Mutating a minibinder against bacterial OsmC

The target is OsmC, a bacterial protein, represented by this sequence: MKIFYHTSATATGGRDGHTRVDDGSIGFDLVGFQNESGKVGTNPEQLFAMGYAACFDSAMNHVAPTLNLKPTKSSTTVGVGIGQKPDGAFGLDLDITITVEGLSLEDAKTLINKAHEVCPYSNATRGNVDVRLHVNVIQSFDL

The site of interest includes the target's last strand, Val131 to Asp142, and the loop leading into it. Nearby are a helix bearing Leu105 and Lys109, and strands bearing Lys73 and Thr99.

The starting design is a minibinder of 69 residues: SKRKRKRLYIYVYDMYINKKTGKSDKPYADKKIAIDLPDAEEMLASMTPEEFQKFVEEKVKEYEKEREQ

A model of the two together, with the target as the first chain:
Amino acid sequence: MKIFYHTSATATGGRDGHTRVDDGSIGFDLVGFQNESGKVGTNPEQLFAMGYAACFDSAMNHVAPTLNLKPTKSSTTVGVGIGQKPDGAFGLDLDITITVEGLSLEDAKTLINKAHEVCPYSNATRGNVDVRLHVNVIQSFDL
Amino acid sequence: SKRKRKRLYIYVYDMYINKKTGKSDKPYADKKIAIDLPDAEEMLASMTPEEFQKFVEEKVKEYEKEREQ
Repeated sequence: MKIFYHTSATATGGRDGHTRVDDGSIGFDLVGFQNESGKVGTNPEQLFAMGYAACFDSAMNHVAPTLNLKPTKSSTTVGVGIGQKPDGAFGLDLDITITVEGLSLEDAKTLINKAHEVCPYSNATRGNVDVRLHVNVIQSFDL
Repeated sequence: SKRKRKRLYIYVYDMYINKKTGKSDKPYADKKIAIDLPDAEEMLASMTPEEFQKFVEEKVKEYEKEREQ
């Protein structure tokens, strides 16, 4: 595999700590989902959801022209569940919901299958994390 | 009235990826939801992508509740 981009991030203080990109461009306070202090922050699951949603959306927009497909609207939502496995380790459980407008059902399936094939997060999770794809295809007609 | 109504079809389906082929085994929609939209041109044009996604989600939930009753 040929690497053409590299970045890094550093986290401290655990789930109530801080995480940042090492070049200083962006960072986030972390707050645990059970924390009741009113602290404003994010968590690793929200960061994963945002990264995957952006990645999948980017993959769809990238492959659509190569397939001669032009959806009029598209969006990607990634739902992230976290749970404890029988062995005590923690795992993720993922749902990707894609909404596209202006494609046939077959073209939408082709687009989304190709996006799922090329998306780096999809390739990272394949065979290890249960990822379910849910699709809404919207078609509008004048009455 | 000179305004045209629109009908939206929302086709909802799950893609179950076959681990041996890497492709979905379900080629057709699980649900087909029809929504008639009065003044739809203004409503659809005014929605952000987020608003549109939430609208679609709400209509799917309404469809599911009606079928359970």

Every structure and every effect on binding described here is computed, not measured. Each candidate is made from the best design so far and compared with it, and its mutations carry forward only if it ranks higher.

The first change is K4R, in an early binder loop. The starting design has no reliable placement on the target, so its contacts are unknown. The predicted hold on the target is neither tighter nor looser. Arginine preserves the positive charge, and the placement remains uncertain.

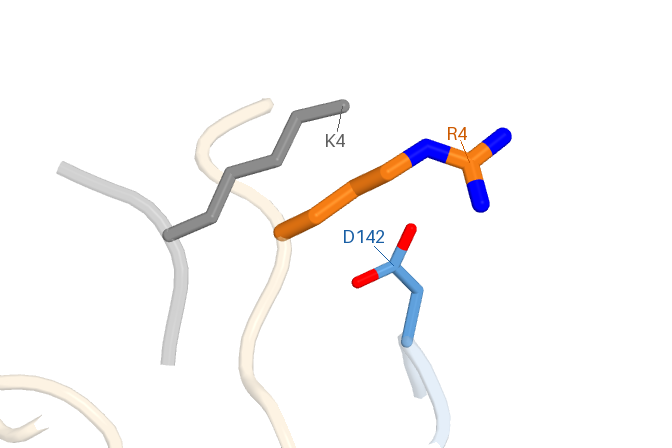
K4R near target Asp142, with the old binder overlaid on the new pose, the old side chain in gray, the new one in orange and the target in blue. In every panel, a dashed line is a polar contact in that particular model; some don't hold up in repeat predictions, and the text doesn't count them.

Next come K4L in that loop, I10A and Y11Q in the first strand, and F52Y in the second helix. The prediction: a worse binder. Trimming binder Ile10 removes hydrophobic surface, but without a trustworthy pose the cause cannot be traced.

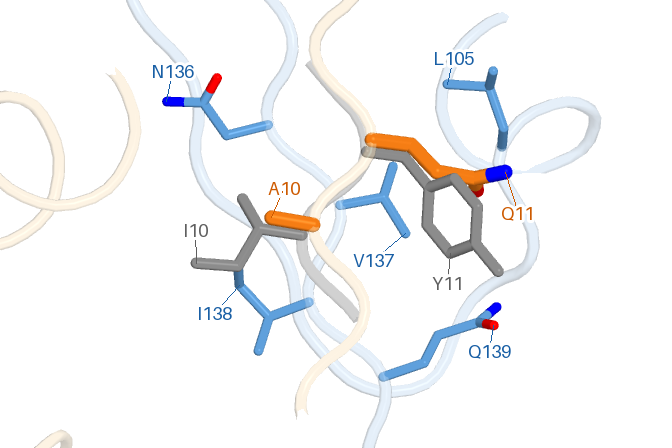
Y11Q and I10A, with target Leu105 and Asn136 to Gln139.

Another candidate combines R5M in the early loop, Y11T in the first strand and A29I in the second. These are expected to leave the strength of the complex essentially unchanged. Threonine and isoleucine generally suit strands, yet the binder still finds no definite position.

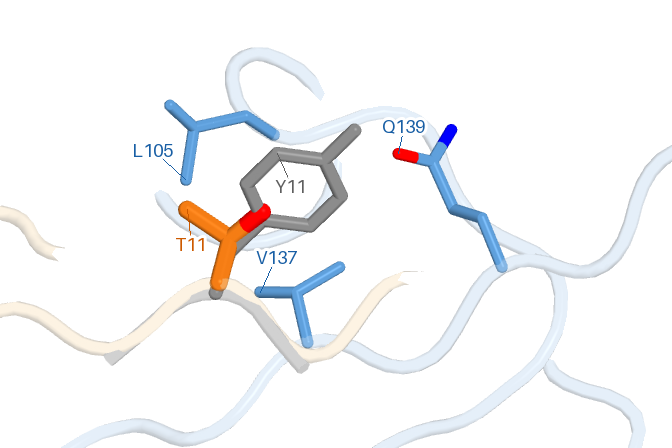
Y11T, with target Leu105, Val137 and Gln139.

L8K puts a charge in the first strand, P27M replaces a loop proline, and Y28Q takes a ring from the second strand. For this variant, predicted affinity declines. There are no dependable contacts to explain why.

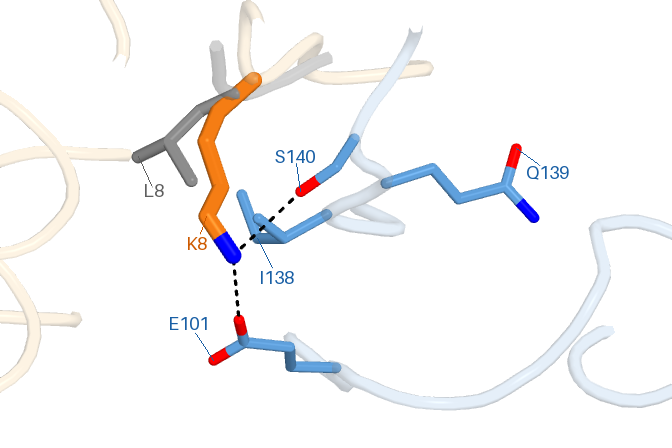
L8K, with target Glu101 and Ile138 to Ser140.

K26Q removes a positive charge from a binder loop. The variant is expected to keep about the affinity of the starting design, and its docking is still unresolved.

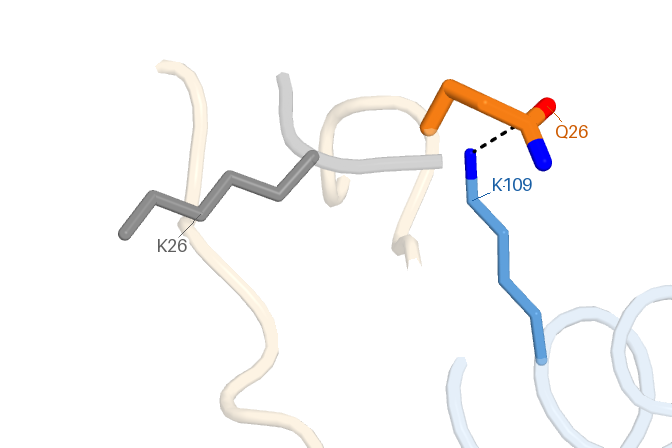
K26Q near target Lys109, with the old binder overlaid on the new pose.

The next change joins R5L in the early loop to K6F, L8N and D14I in the first strand, largely trading charges for hydrophobic groups. The modelled hold is looser, again with no clear pose to interpret. The starting design remains the best so far.

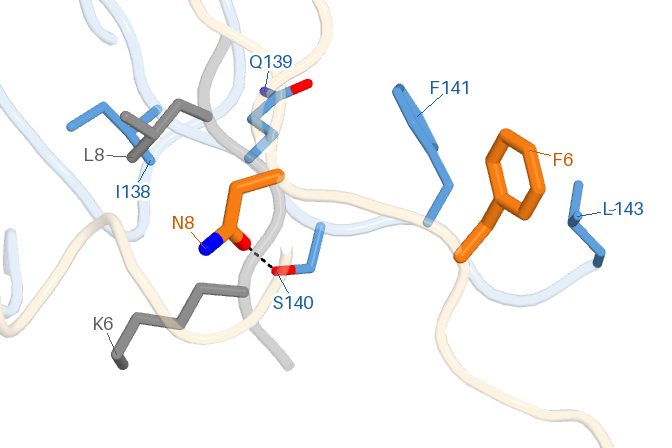
K6F and L8N near target Ile138 to Phe141 and Leu143, with the old binder overlaid on the new pose.

Q53A shortens a polar side chain of unknown contacts in the second helix. The prediction: a better binder, and the mutation is kept. A defined pose now appears, with the binder's first strand paired to the target's last strand through backbone hydrogen bonds. Binder Ala53 only grazes target Ser75, so the benefit may come from alanine's preference for helices, or from clearing room for the helix to settle.

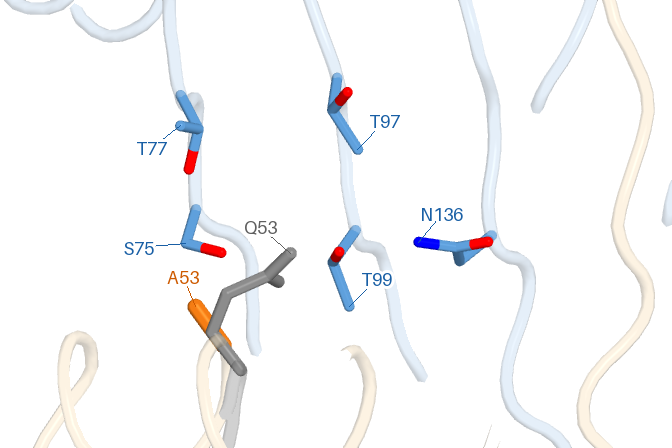
Q53A, with target Ser75, Thr77, Thr97, Thr99 and Asn136.

Y11M, Y13E, F52L and K65R are then tried together. In the binder's first strand, Tyr11 rests against target Leu105, Val137 and Gln139, while Tyr13 touches target Val135 and hydrogen-bonds to the backbone of Lys109. In its second helix, Phe52 lies against target Lys73, Thr99 and Ile138, and binder Lys65 has no lasting contact. The set is expected to strengthen the complex, and all four mutations carry forward.

Binder Glu13 forms a salt bridge with target Lys109, and binder Met11 meets target Leu105, Gln139 and Phe141, with both positions keeping their backbone pairing. Binder Leu52 retains the phenylalanine's partners, while Arg65 stays unengaged. The new charge pair is a plausible contributor, though no mutation is tested alone.

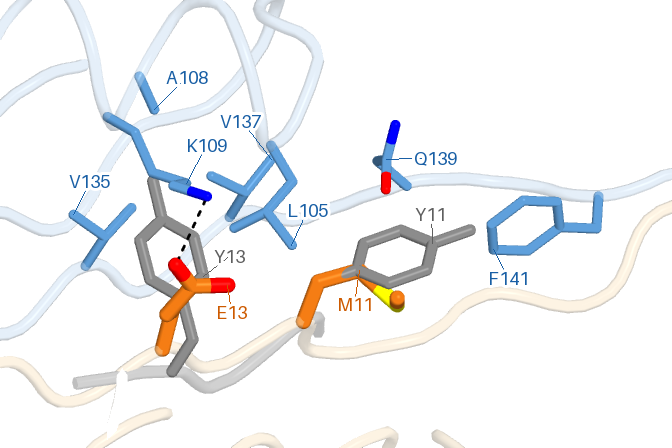
Y11M and Y13E, with target Leu105, Lys109, Val135, Val137, Gln139 and Phe141.

A34L enlarges a second-strand residue that makes no stable contact with the target. For this variant, computed affinity declines sharply. Leucine finds no target partner either, and among other shifts, binder Tyr16 loses target Arg132 and binder Lys32 loses target Phe141. The extra bulk may disturb the binder's own packing.

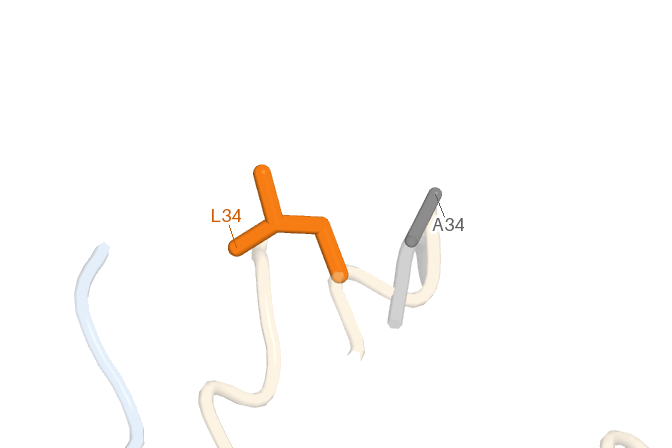
A34L, with the old binder overlaid on the new pose and no target residue close enough to draw.

The next candidate carries L8Y, M11F, E13Y and K32P. Beforehand, binder Leu8 touches target Ser140, binder Met11 and Lys32 both reach target Phe141, and binder Glu13 holds its salt bridge. The variant is predicted to lose affinity. Binder Tyr8 gains no partners, Phe11 gives up target Leu105, and Tyr13 touches target Leu105 and Lys109 without a charge to offer. Binder Pro32 meets target Leu105 in place of Phe141. The lost salt bridge and a proline within a strand are both possible causes.

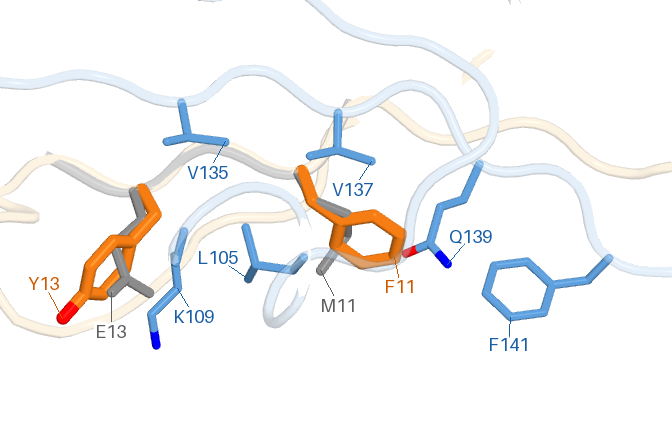
M11F and E13Y, with target Leu105, Lys109, Val135, Val137, Gln139 and Phe141.

The change E57Q neutralizes a second-helix residue with no regular target partner. The predicted hold is neither tighter nor looser, so the glutamate stays. Binder Gln57 does hydrogen-bond to target Thr77, but such a bond may do little more than replace one with water.

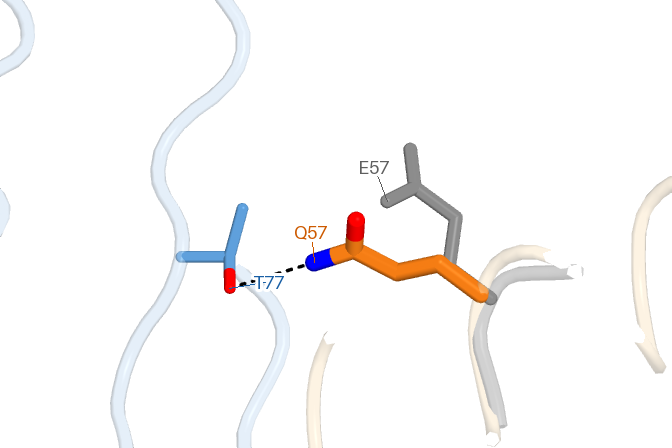
E57Q, with target Thr77.

R5W, G22E and V56Y alter separate parts of the interface. In the binder's loops, Arg5 pairs with target Leu143 and Gly22 bonds through its backbone to target Arg126. In its second helix, Val56 sits against target Thr99 and Asn136. The prediction: a much worse binder, which can no longer be placed reliably. Tyrosine may crowd the helix contact, or the loop may need glycine's flexibility.

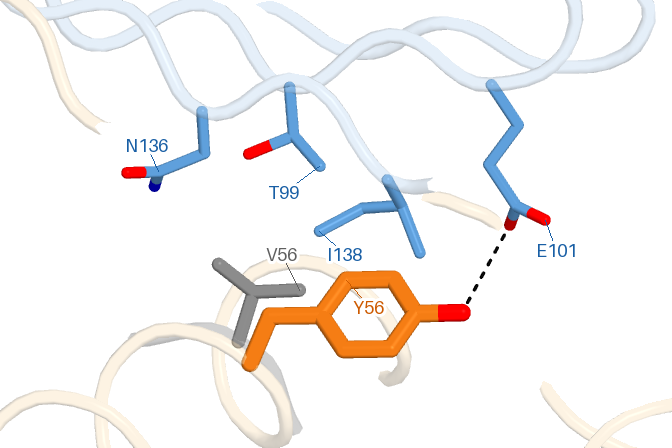
V56Y, with target Thr99, Glu101, Asn136 and Ile138.

Y9F, I10P and E13Y in the first strand come with A45F in the first helix. Binder Tyr9 pairs with target Gln139 and leans on Phe141, binder Ile10 brushes target Asn136 to Ile138, and binder Glu13 engages target Lys109. The backbone of binder Ala45 bonds to target Lys73. These mutations are expected to weaken the complex greatly, and no credible pose remains. Proline is a natural suspect, since it lacks an amide hydrogen and distorts strands, but the other mutations may share the blame.

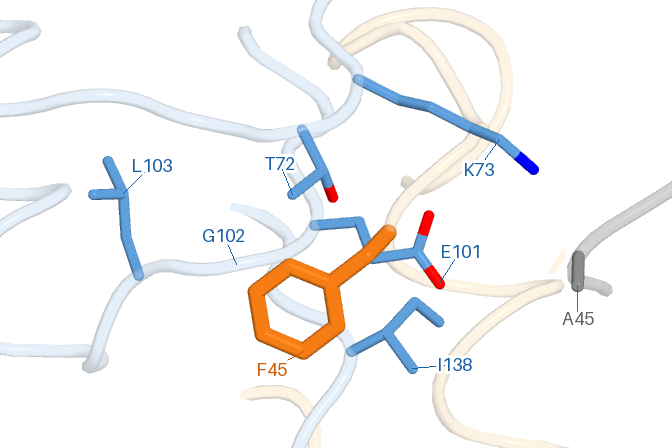
A45F overlaid on the earlier design's pose, with target Thr72, Lys73, Glu101 to Leu103 and Ile138.

D36E lengthens an acidic loop residue that has no persistent target contact. For this variant, modelled affinity declines. Glutamate is equally unengaged, while binder Lys6 and Lys32 lose target Ser140 and Phe141, respectively, and binder Met15 gains target Lys109. The effect seems indirect, and the contacts leave its origin unclear.

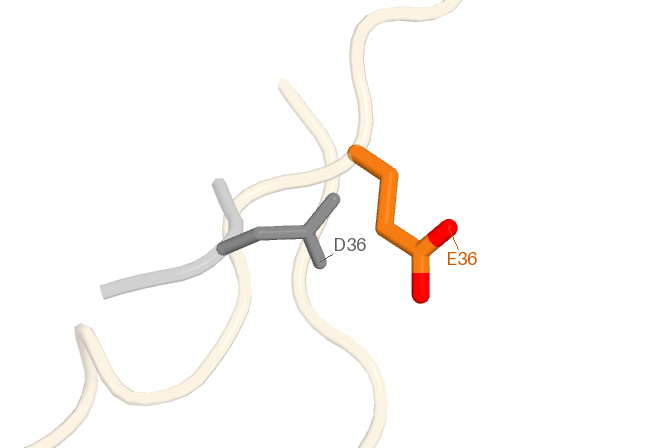
D36E, with the old binder overlaid on the new pose and no target residue near enough to show.

K19Y, L44S and A45E follow. Binder Lys19, in a loop, lies against target Val129 and forms a salt bridge with Asp130, while binder Leu44 and Ala45 offer backbone hydrogen bonds to target Lys73. The variant is predicted to lose a great deal of affinity. Binder Tyr19 only skims the target loop, and binder Ile17 loses its pairing with target Val131. Binder Ser44 adds a hydrogen bond to target Glu101, but binder Glu45 lands near target Asp142. Losing an attractive charge pair while adding a repulsive one probably contributes.

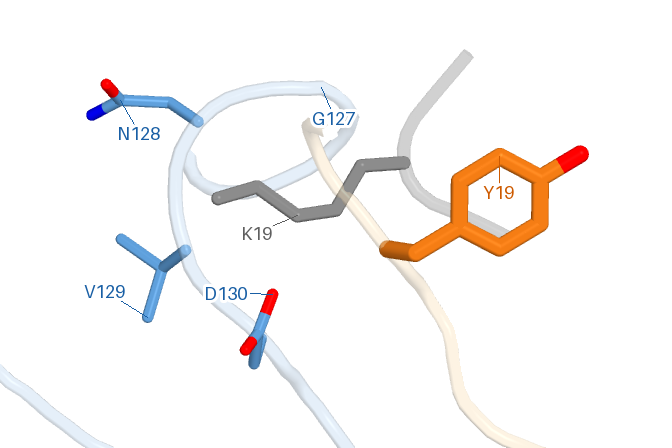
K19Y, with target Gly127 to Asp130.

The next change is Y9N, L44Y, A45E and M47Q. Binder Tyr9 rests on target Phe141, and the other three residues bond through their backbones to target Lys73. The predicted hold is far looser. Binder Asn9 keeps its backbone pairing but loses target Phe141, as does binder Met11. Of the other three, only Gln47 still bonds to target Lys73, although binder Tyr44 picks up target Glu101 and Ser140. Those additions apparently cannot offset the losses.

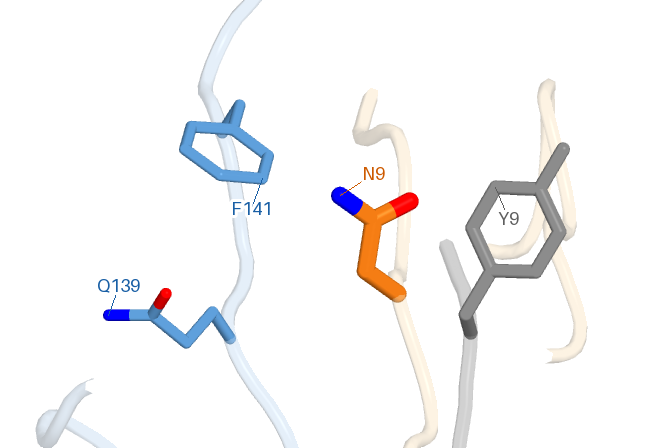
Y9N, with target Gln139 and Phe141.

Y9W alone enlarges the binder ring that lies on target Phe141. The prediction: a much worse binder. Tryptophan keeps both that contact and the pairing with target Gln139, so its own partners do not explain the drop. Among the shifts nearby, binder Met11 trades target Phe141 for Val137, suggesting that the larger ring unsettles its neighbors.

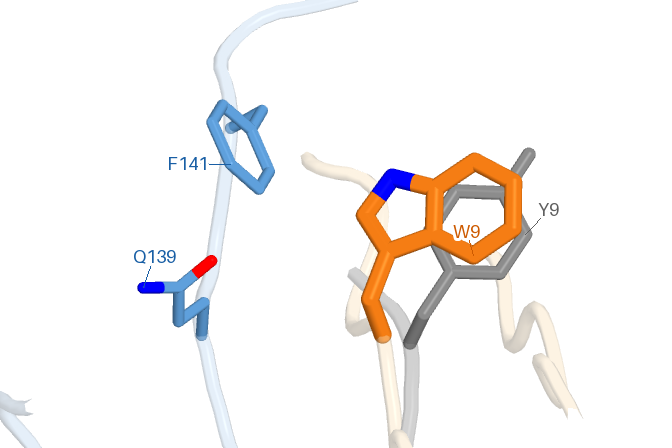
Y9W, with target Gln139 and Phe141.

Another candidate combines L8W, S24P and K31Y. Binder Leu8 touches only target Ser140, binder Ser24 hydrogen-bonds from a loop to target Asn113, and binder Lys31 in the second strand has no stable partner. The set is expected to strengthen the complex greatly, and it is kept.

Binder Trp8 spreads across target Ile138, Gln139 and Ser140. Binder Pro24 gives up the hydrogen bond, and Tyr31 remains unengaged. Binder Ile10 now settles against target Ile138 and binder Glu13 against target Leu105, though some other contacts lapse. Tryptophan's broad face offers a likely explanation, but proline may also stiffen the loop, and the effects cannot be separated.

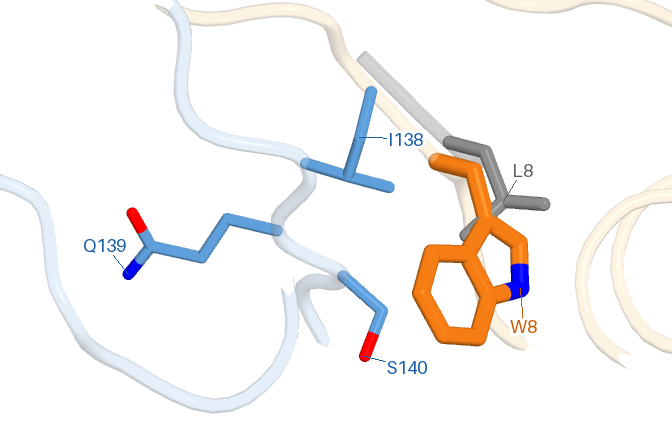
L8W, with target Ile138, Gln139 and Ser140.

This candidate is the best overall, predicted to bind far better than the start. It carries L8W, Y11M, Y13E, S24P, K31Y, F52L, Q53A and K65R: SKRKRKRWYIMVEDMYINKKTGKPDKPYADYKIAIDLPDAEEMLASMTPEELAKFVEEKVKEYEREREQ

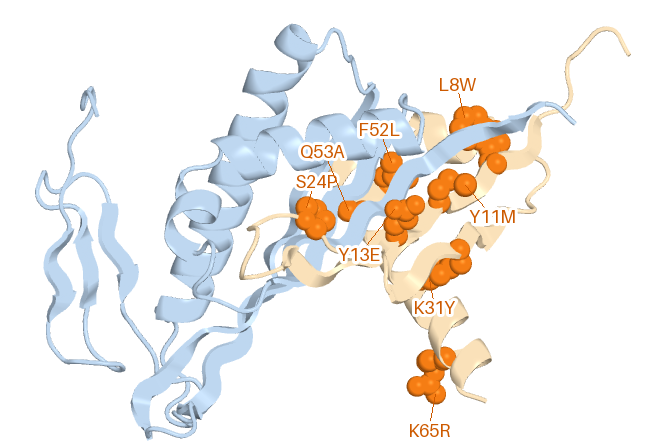
The final complex, with the target in pale blue, the binder in pale orange and the mutated side chains as orange spheres.

The predictions favor a binder that extends the target's sheet. Binder residues 5, 7, 9, 11, 13, 15 and 17 pair backbone to backbone with alternating target residues from Leu143 down to Val131. Along this binder strand, the favored design places Trp8 and Ile10 on target Ile138, and Tyr9 and a flexible, hydrophobic Met11 on target Phe141. It also matches charges, with an acid at position 13 for target Lys109 and a base at 19 for target Asp130.

On the binder's helical side, the predictions favor aliphatic Leu52 and Val56 against target Thr99 and Ile138, a small residue at 53, and backbone hydrogen bonds from 44, 45 and 47 to target Lys73. They disfavor tryptophan at binder position 9, leucine at 34 and glutamate at 36, even though the last two lie off the interface. With less certainty, because these come only in combinations, they also argue against proline in the strands, bulky or acidic residues at 45, and giving up either salt bridge.